Side-chain changes in a minibinder against a PrcB family protein

A phenylalanine sits among alternating glutamates and isoleucines on a strand near the C-terminus of the target, a protease complex subunit PrcB family protein from Carboxylicivirga. The sequence used may be just one domain of that protein. The designs aimed at this strand were 87-residue minibinders. None was made or assayed, so every structure and outcome here is computed.

Target sequence: MKIIQKLLVSSFMVISMSTLIINDIEAQSIDFEIIGSGNNGKKYESIEIIENKYDFEKKWKGIKPSPVIDFNKECVIAIYRGQCSSGGHGIRIKKVYEDRGHITIEMVYRNPGVSCRKTWALTNPFILIRLKNKDLNIEFEKTIEIYECNYN

Starting binder: MLRIFIFLKKTGGKPTVTIRYRVSKKDDEEQMKAQRVLSEIDKIVEDAIEEIARRGDFREVAEELKRKLKRIKDKFDVPISFKAEPD

In silico complex, binder last:
């Protein structure tokens, strides 16, 4: 009787310690999904954090059916680059990670360089991502770069 | 509070600019201000890296960019830090 009780208490303490260790947060990657992109976004640069279904449905103008998002655990980030003078301008999500209590979204604005053939058409690049975490502060790191084209 | 860090770099002959900032999820005025400020920053930054890529005058362009960023900082009353690191 007493030996069994001591073993159960010891096992409970070990399980509790293991649970705390297992629940230690990995501070690197955050799950995300690109749910929309295109060249028909807003004319002005905007980054919008969408945290509820009502606001999302008002903004969603993509192909039906709309994605199912659990806004109790997730949010949507809408990134509008604004109007660009030609085709070839883009947005790419490089990396999303958690570090020291912040979510960092690393994104790249890509511009065609002088070697690239460019259409003389206005474009409004955008990207929508879902984040599998809504509770942390969000920091943006935007890199603007020029790419060159190699047709040979 | 909106704070903006801007890093101009030249790596392997290619200029890039990195803009780091934080947006409060619960402050609509801060989000609107960030939108206006970043739109103006993007324009002058894109001009700067295109000029460096074309002419290779990193130091002169970096100093002019710094002056333009100071005008934006004063116009919008936003903390903007700027650092330039050539190769």
């Amino acid at each position: 009787m007493k030996i069994i009780q001591k073993l159960l208490v010891s096992s409970f303490m070990v399980i509790s310690m293991s649970t705390l260790i297992i629940n230690d947060i990995e501070a690197q990657s955050i799950d995300f999904e690109i749910i929309g992109s295109g060249n028909n976004g807003k004319k002005y640069e905007s980054i919008e954090i969408i945290e509820n279904k009502y606001d999302f449905e008002k903004k969603w103008k993509g192909i039906k059916p709309s994605p199912v998002i659990d806004f109790n655990k997730e949010c949507v980030i809408a990134i509008y680059r604004g109007q660009c003078s030609s085709g070839g301008h883009g947005i790419r999500i490089k990396k999303v990670y958690e570090d020291r209590g912040h979510i960092t979204i690393e994104m790249v604005y890509r511009n065609p360089g002088v070697s690239c053939r460019k259409t003389w058409a206005l474009t409004n690049p955008f990207i929508l991502i879902r984040l599998k975490n809504k509770d942390l502060n969000i920091e943006f790191e935007k890199t603007i770069e020029i790419y060159e084209c190699n047709y040979n | 509070m909106l704070r903006i860090f801007i890093f101009l770099k030249k790596t392997g002959g290619k200029p890039t600019v990195t803009i780091r900032y934080r947006v409060s999820k619960k402050d609509d005025e801060e989000q609107m201000k960030a939108q206006r400020v970043l739109s103006e920053i993007d324009k002058i930054v894109e001009d700067a890296i295109e000029e460096i890529a074309r002419r290779g005058d990193f130091r002169e362009v970096a100093e002019e960019l710094k002056r333009k960023l100071k005008r934006i900082k004063d116009k919008f009353d936003v903390p903007i830090s700027f650092k330039a690191e050539p190769d």

In the starting model, the binder's second strand paired with the target strand carrying that phenylalanine, Phe140, through backbone hydrogen bonds from binder Val17, Ile19, Tyr21 and Val23. The binder's first helix lay alongside, reaching target Lys142, Ile144 and Ile146. Each mutant was compared with the parent, meaning the best design up to that point, and its substitutions were kept only if it replaced that parent. Substitutions always refer to the binder.

The first mutant, R22K with S39L, came out behind in the prediction. On the binder's strand, Arg22 had hydrogen bonded to target His102 and rested against it, whereas the shorter lysine lay against target Glu139. On the helix, Ser39 had grazed target Glu45 and leucine found no lasting contact. Binder Gln35 also lost its hydrogen bond to the target backbone. Either substitution could have been responsible.

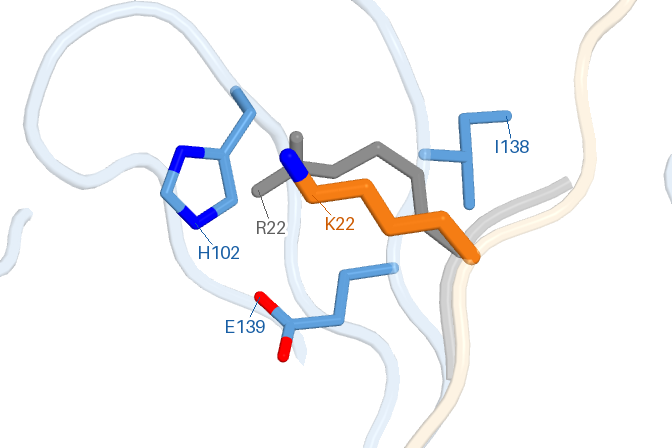
R22K beside target His102, Ile138 and Glu139, with the old side chain gray, the new one orange and target residues blue. Throughout, dashed lines are the polar contacts of just the one model drawn; the description keeps to bonds found in a majority of the models.

T18V with Y21L was predicted to impair binding severely. Valine still touched target Glu141 but lacked the hydroxyl that threonine had offered to target Thr143. Leucine kept the contacts with target Phe140 but, unlike the tyrosine ring, did not reach target Ile47. Binder Val23 lost its backbone bond too, so the strand pairing may have loosened.

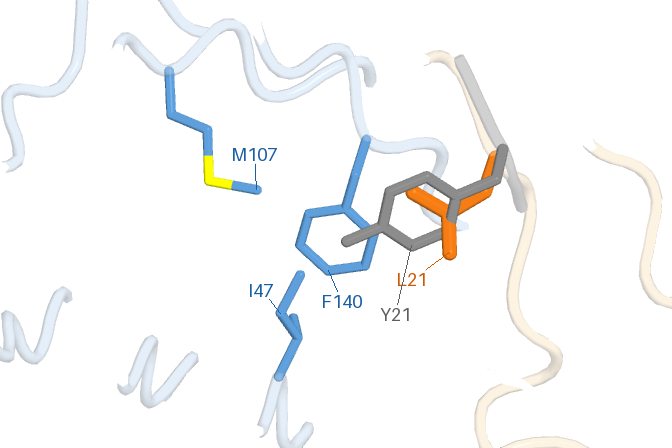
Y21L with target Ile47, Met107 and Phe140.

The helix substitutions D42E and E46Y also fell far behind in the prediction. Asp42 had formed a salt bridge with target Lys142; the longer glutamate lay instead on target Tyr109 and Ile144, still near the like charge of target Glu45. Tyrosine at 46 traded a salt bridge with target Arg81 for contact with target Asn111. Farther away, binder Lys25 lost its salt bridge to target Glu51.

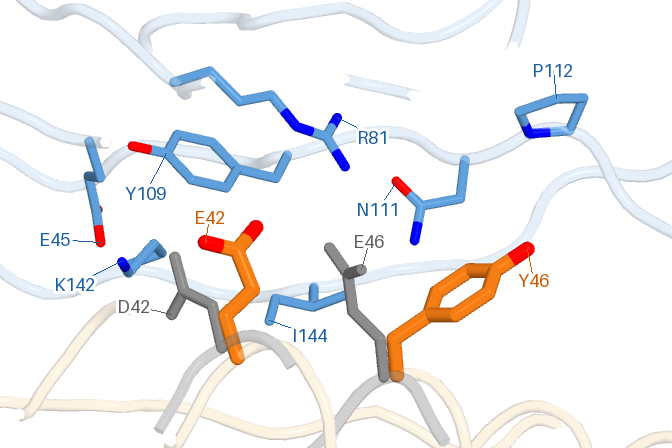
D42E and E46Y among target residues including Glu45, Arg81, Tyr109, Asn111 and Lys142.

E46K with E50Y left predicted binding about the same. Lysine brought a positive charge close to target Arg81, but it hydrogen bonded to target His89. Tyrosine kept the contact that Glu50 had made with target Ile146, and added packing on target Asn111 and a hydrogen bond to the backbone of target Pro112. These gains may have offset the lost salt bridge.

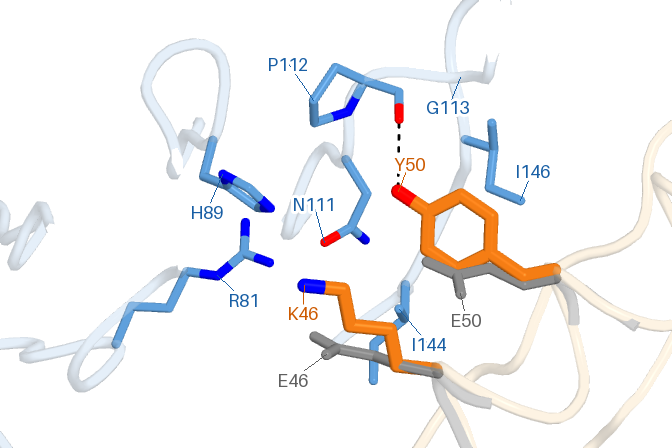
E46K and E50Y near target Arg81, His89, Asn111, Pro112 and Ile146.

T18I and R22A together made no appreciable difference in the prediction. Isoleucine stayed against target Glu141 without the hydrogen bond to target Thr143, while alanine gave up target His102 and touched target Glu139. Neither of the old side-chain hydrogen bonds seemed essential, which cast suspicion on Y21L in the earlier pair.

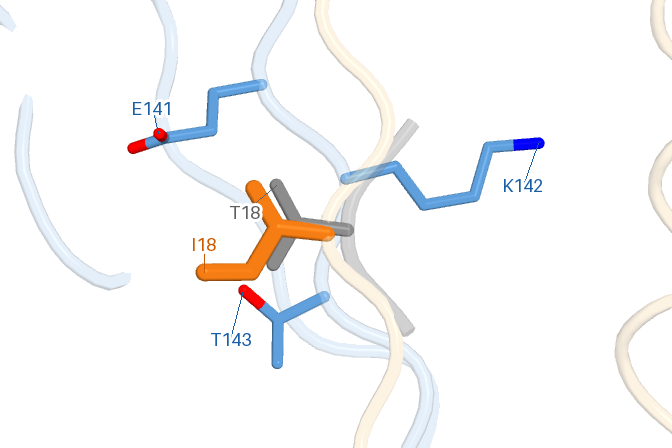
T18I beside target Glu141, Lys142 and Thr143.

Y21F with K73A came out ahead in the prediction. Phenylalanine, which is tyrosine without the hydroxyl, kept the contacts with target Ile47 and Phe140 and added packing against target Lys142. Binder Val23 now reached target Ile47 and binder Val45 reached target Ile144, although Val23 lost its backbone bond. Position 73, on the second helix, made no lasting target contact in either form. A purely nonpolar ring probably suited this hydrophobic patch, though it was not tried alone. Both substitutions passed into the new parent.

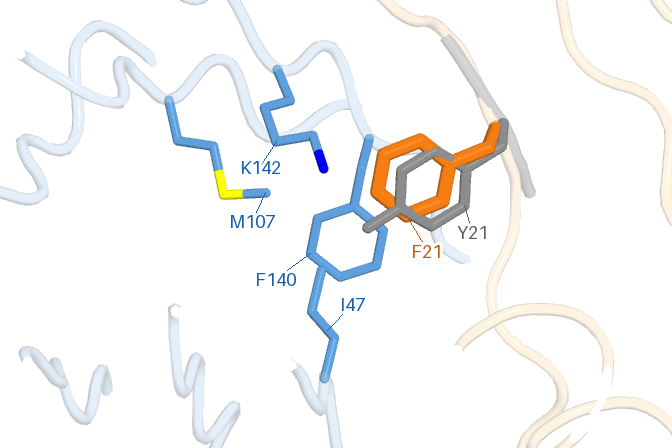
Y21F with target Ile47, Met107, Phe140 and Lys142.

With E46F and E50W, the prediction was essentially level with that parent. Glu46 had bonded to target Arg81 and Asn111 and touched target Ile144; phenylalanine lay on target Asn111 and Ile146. Tryptophan at 50 spread from target Ile146 onto Gly113 and Val114. Broader packing apparently stood in for the polar bonds without bettering them.

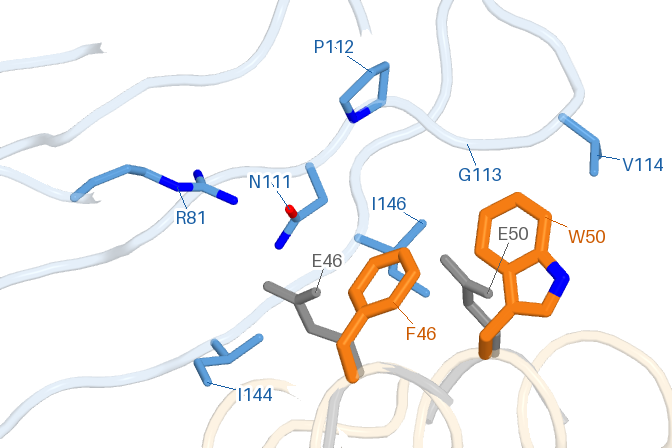
E46F and E50W near target Arg81, Asn111, Gly113, Val114 and Ile146.

L38M with E46Q was predicted to impair binding. Methionine, like leucine before it, only skimmed target Glu45 and Lys142. Glutamine kept glutamate's shape and its contact with target Ile144, but lost the bonds to target Arg81 and Asn111. Removing the charge with no new packing nearby was a plausible cause.

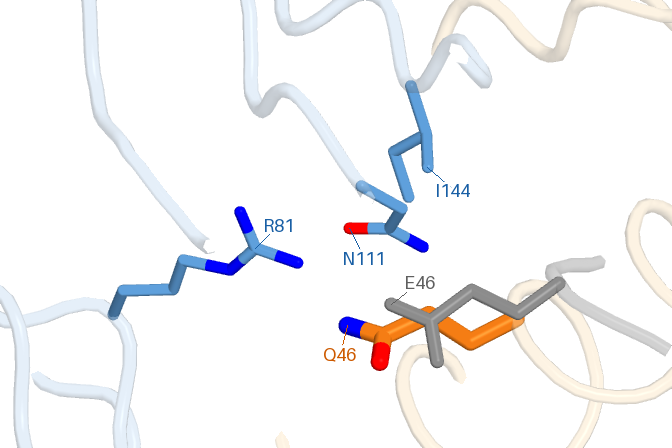
E46Q with target Arg81, Asn111 and Ile144.

For F21W with K25E, predicted binding hardly moved. Tryptophan made the same contacts as phenylalanine, though binder Val23 came away from target Ile47 and Phe140. In the loop after the strand, glutamate turned the salt bridge with target Glu51 into a meeting of like charges and lost hydrogen bonds to the target backbone. A new salt bridge from binder Arg22 to target Glu139 may have compensated.

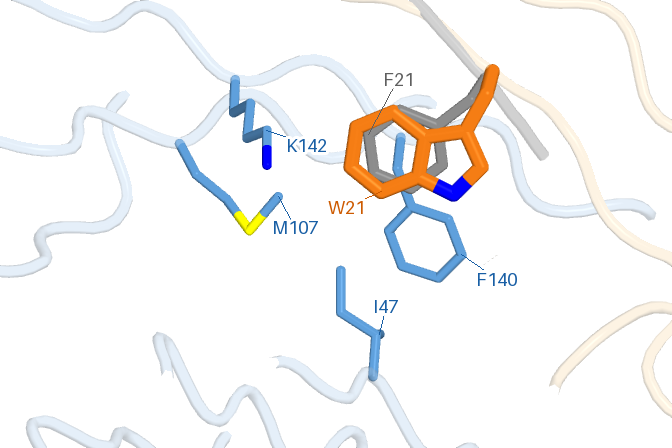
F21W with target Ile47, Met107, Phe140 and Lys142.

F21N with L38F came out far behind in the prediction. Asparagine held the backbone bond to target Phe140 but lost all the ring's packing on target Ile47, Phe140 and Lys142. Phenylalanine at 38 made no stable contact where leucine had made a faint one. A small polar side chain at 21 probably left the hydrophobic patch poorly covered.

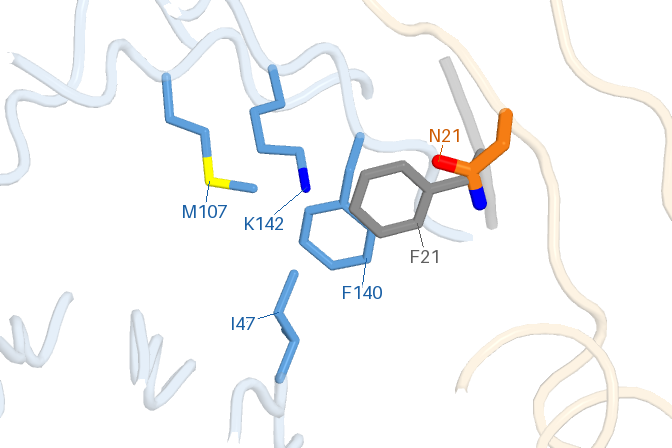
F21N with target Ile47, Met107, Phe140 and Lys142.

Q35E and L38H, both on the first helix, were about neutral in the prediction. Glutamate added a hydrogen bond to target Ser46, which glutamine had simply touched, and histidine formed one with target Lys142. Binder Lys25 lost its bond to the backbone of target Lys134. Exposed hydrogen bonds compete with water, which may be why the new ones brought no net gain.

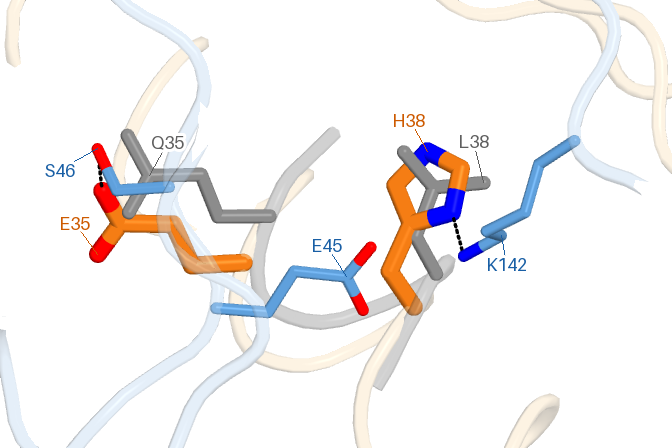
Q35E and L38H beside target Glu45, Ser46 and Lys142.

T16R with Q35L likewise left the prediction much as it was. Thr16, on the binder's strand, had only brushed the target. Arginine lay against target Thr143 and formed a salt bridge with target Glu145, but it also approached target Lys94, so attraction and repulsion may have cancelled. Leucine touched target Ser46 as glutamine had.

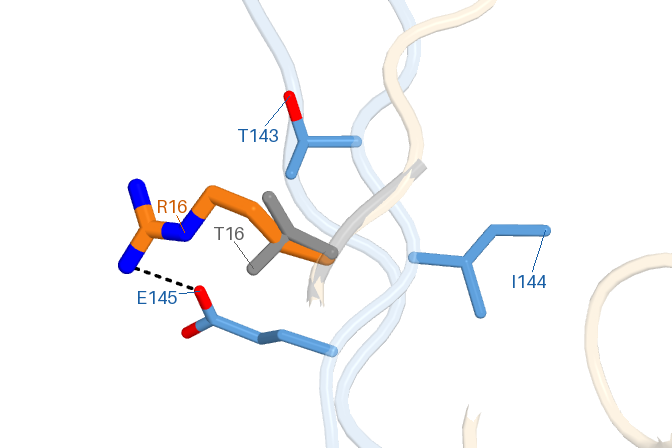
T16R beside target Thr143, Ile144 and Glu145.

A73S with D74E produced no real change in predicted binding. Both positions lay on the second helix, without lasting target contact before or after, so the result was unsurprising.

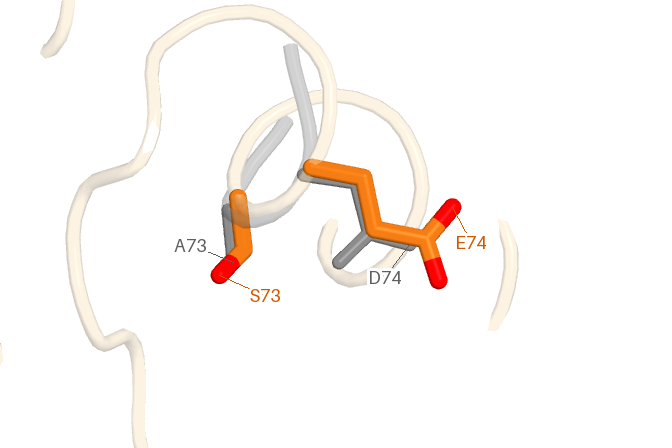
A73S and D74E, with no target residue close enough to draw.

R22N with I49W was predicted to impair binding greatly. Asparagine loosened the contact that Arg22 had with target Glu139. On the helix, binder Ile49 had fitted against target Ile144, Glu145 and Ile146, and tryptophan kept only the last. Binder Arg20 and Glu50 lost packing as well, suggesting that the bulky ring disturbed how the binder sat.

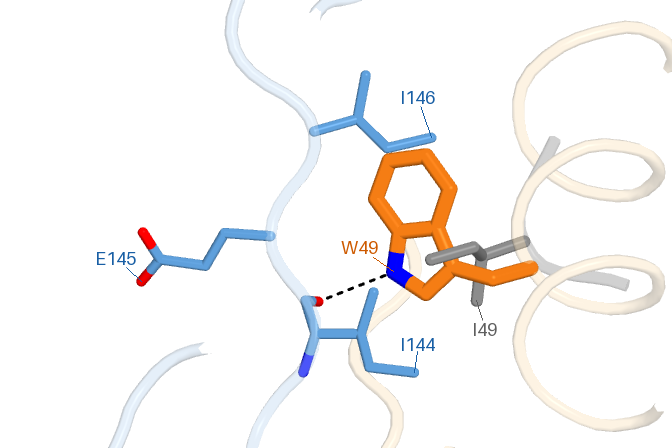
I49W against target Ile144, Glu145 and Ile146.

V17D with E46T fell far behind in the prediction. Val17 had made a backbone bond with target Ile144, and Glu46 had bonded to target Arg81 and Asn111. The mutant could not be placed reliably on the target, so its contacts were unknown. Aspartate is a poor strand former and may have disrupted the pairing, but threonine could also have contributed.

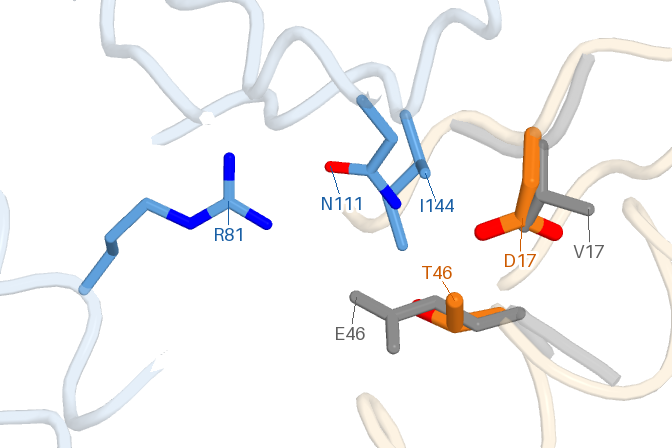
V17D and E46T with target Arg81, Asn111 and Ile144.

E46D with I49W brought another large drop in predicted binding. Aspartate, one carbon shorter than glutamate, lost target Arg81 and Ile144 and scarcely reached target Asn111. Tryptophan touched target Ile144 and Ile146 but not Glu145, and binder Phe21 and Val23 each lost some packing. Both mutants with Trp49 had fared badly, pointing to limited room there.

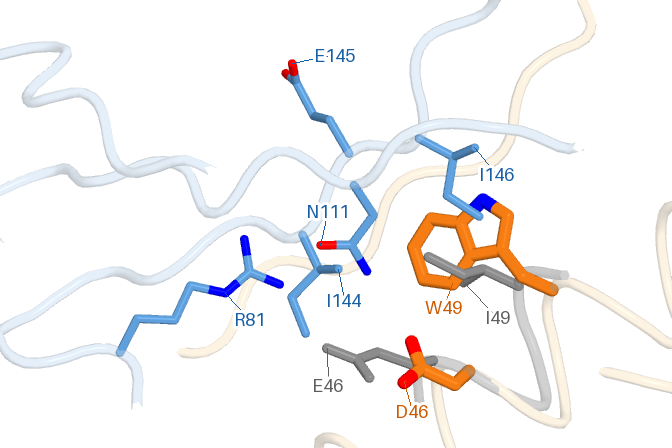
I49W and E46D with target Arg81, Asn111, Ile144, Glu145 and Ile146.

D42E with E50D preserved every charge, yet came out far behind in the prediction. Glutamate at 42 kept the salt bridge to target Lys142 but moved from target Ile144 to Tyr109. Aspartate at 50 nearly lost touch with target Ile146, and binder Val45 and Ile49 shed packing too. Side-chain length seemed to matter to how the helix lay.

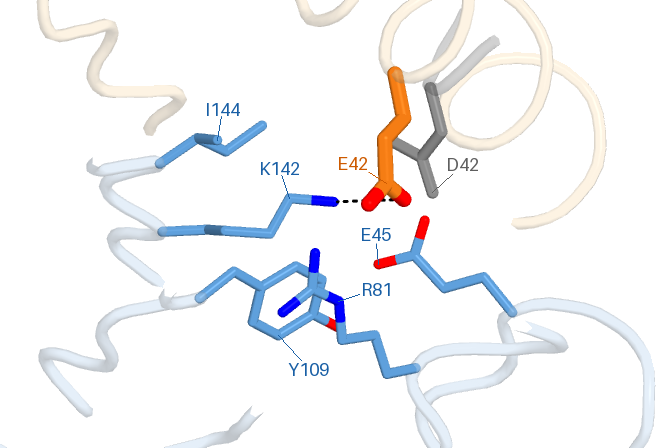
D42E among target Glu45, Arg81, Tyr109, Lys142 and Ile144.

F21L with R22I was predicted to impair binding. Leucine kept the backbone bond to target Phe140 but none of the ring's packing. Isoleucine touched target His102 and Asn137 as well as the Glu139 that arginine had touched, and binder Val23 regained its backbone bond. These additions apparently did not make up for the missing ring.

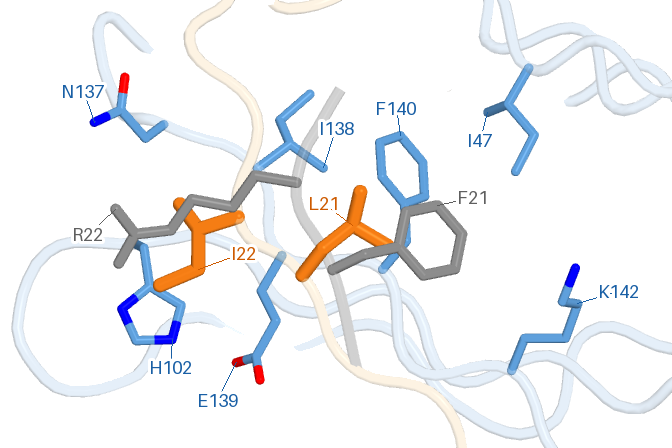
F21L and R22I near target Ile47, His102, Asn137, Glu139, Phe140 and Lys142.

R22A with Q35S came out ahead in the prediction. Arg22 had rested on target Glu139 and Gln35 on target Ser46, while the smaller replacements made only glancing contact in those regions. Binder Arg20 and Lys25 also lost contacts, so the contacts did not explain the gain. Trimming flexible side chains may have lowered the cost of ordering them, but neither substitution was isolated. Both were kept.

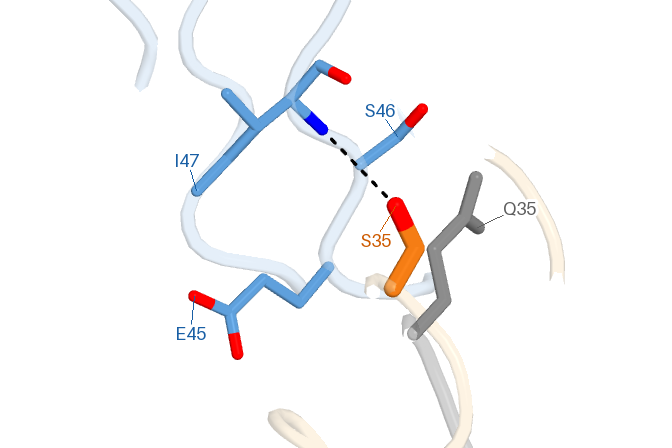
Q35S beside target Glu45, Ser46 and Ile47.

That mutant was the best design overall. It carried Y21F, R22A, Q35S and K73A, came out ahead of the starting binder in the prediction, and had a confidently modelled interface.

Final binder: MLRIFIFLKKTGGKPTVTIRFAVSKKDDEEQMKASRVLSEIDKIVEDAIEEIARRGDFREVAEELKRKLKRIADKFDVPISFKAEPD

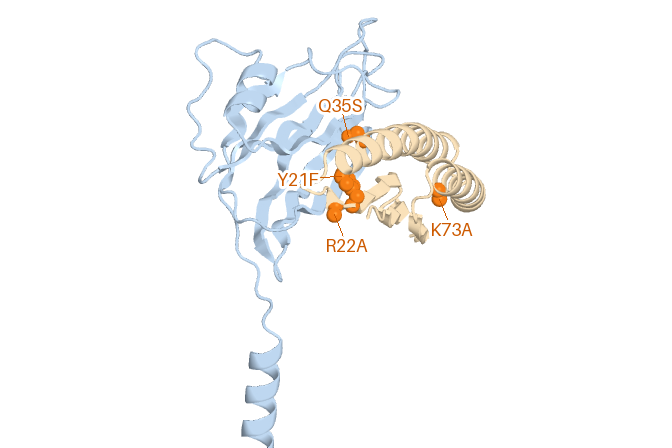
The whole final complex, with the target pale blue, the binder pale orange and side chains that differ from the start as orange spheres.

For this target, the predictions favor a binder strand whose positions 17, 19 and 21 pair with the backbone of target Ile144, Lys142 and Phe140. They favor an aromatic ring at binder position 21 to cover target Ile47 and Phe140, with Val23 packing beside it. Phenylalanine served well and tryptophan was tolerated, whereas every mutant with leucine or asparagine there fell behind.

On the binder's helix, they favor a short aspartate at 42 facing target Lys142, and compact hydrophobic residues, Val45 and Ile49, against target Ile144 and Ile146. Position 50 appears to need enough length to reach target Ile146. Glutamate at 46 suits target Arg81 and Asn111, and its replacements held level only alongside an aromatic residue at 50. Binder positions 22 and 35 can be small, and extra polar bonds at the margins brought no predicted gain. Because substitutions came in pairs, individual blame remains an inference, but the predictions argue against aspartate at 17, glutamate at 42, tryptophan at 49 and shortened side chains at 46 or 50.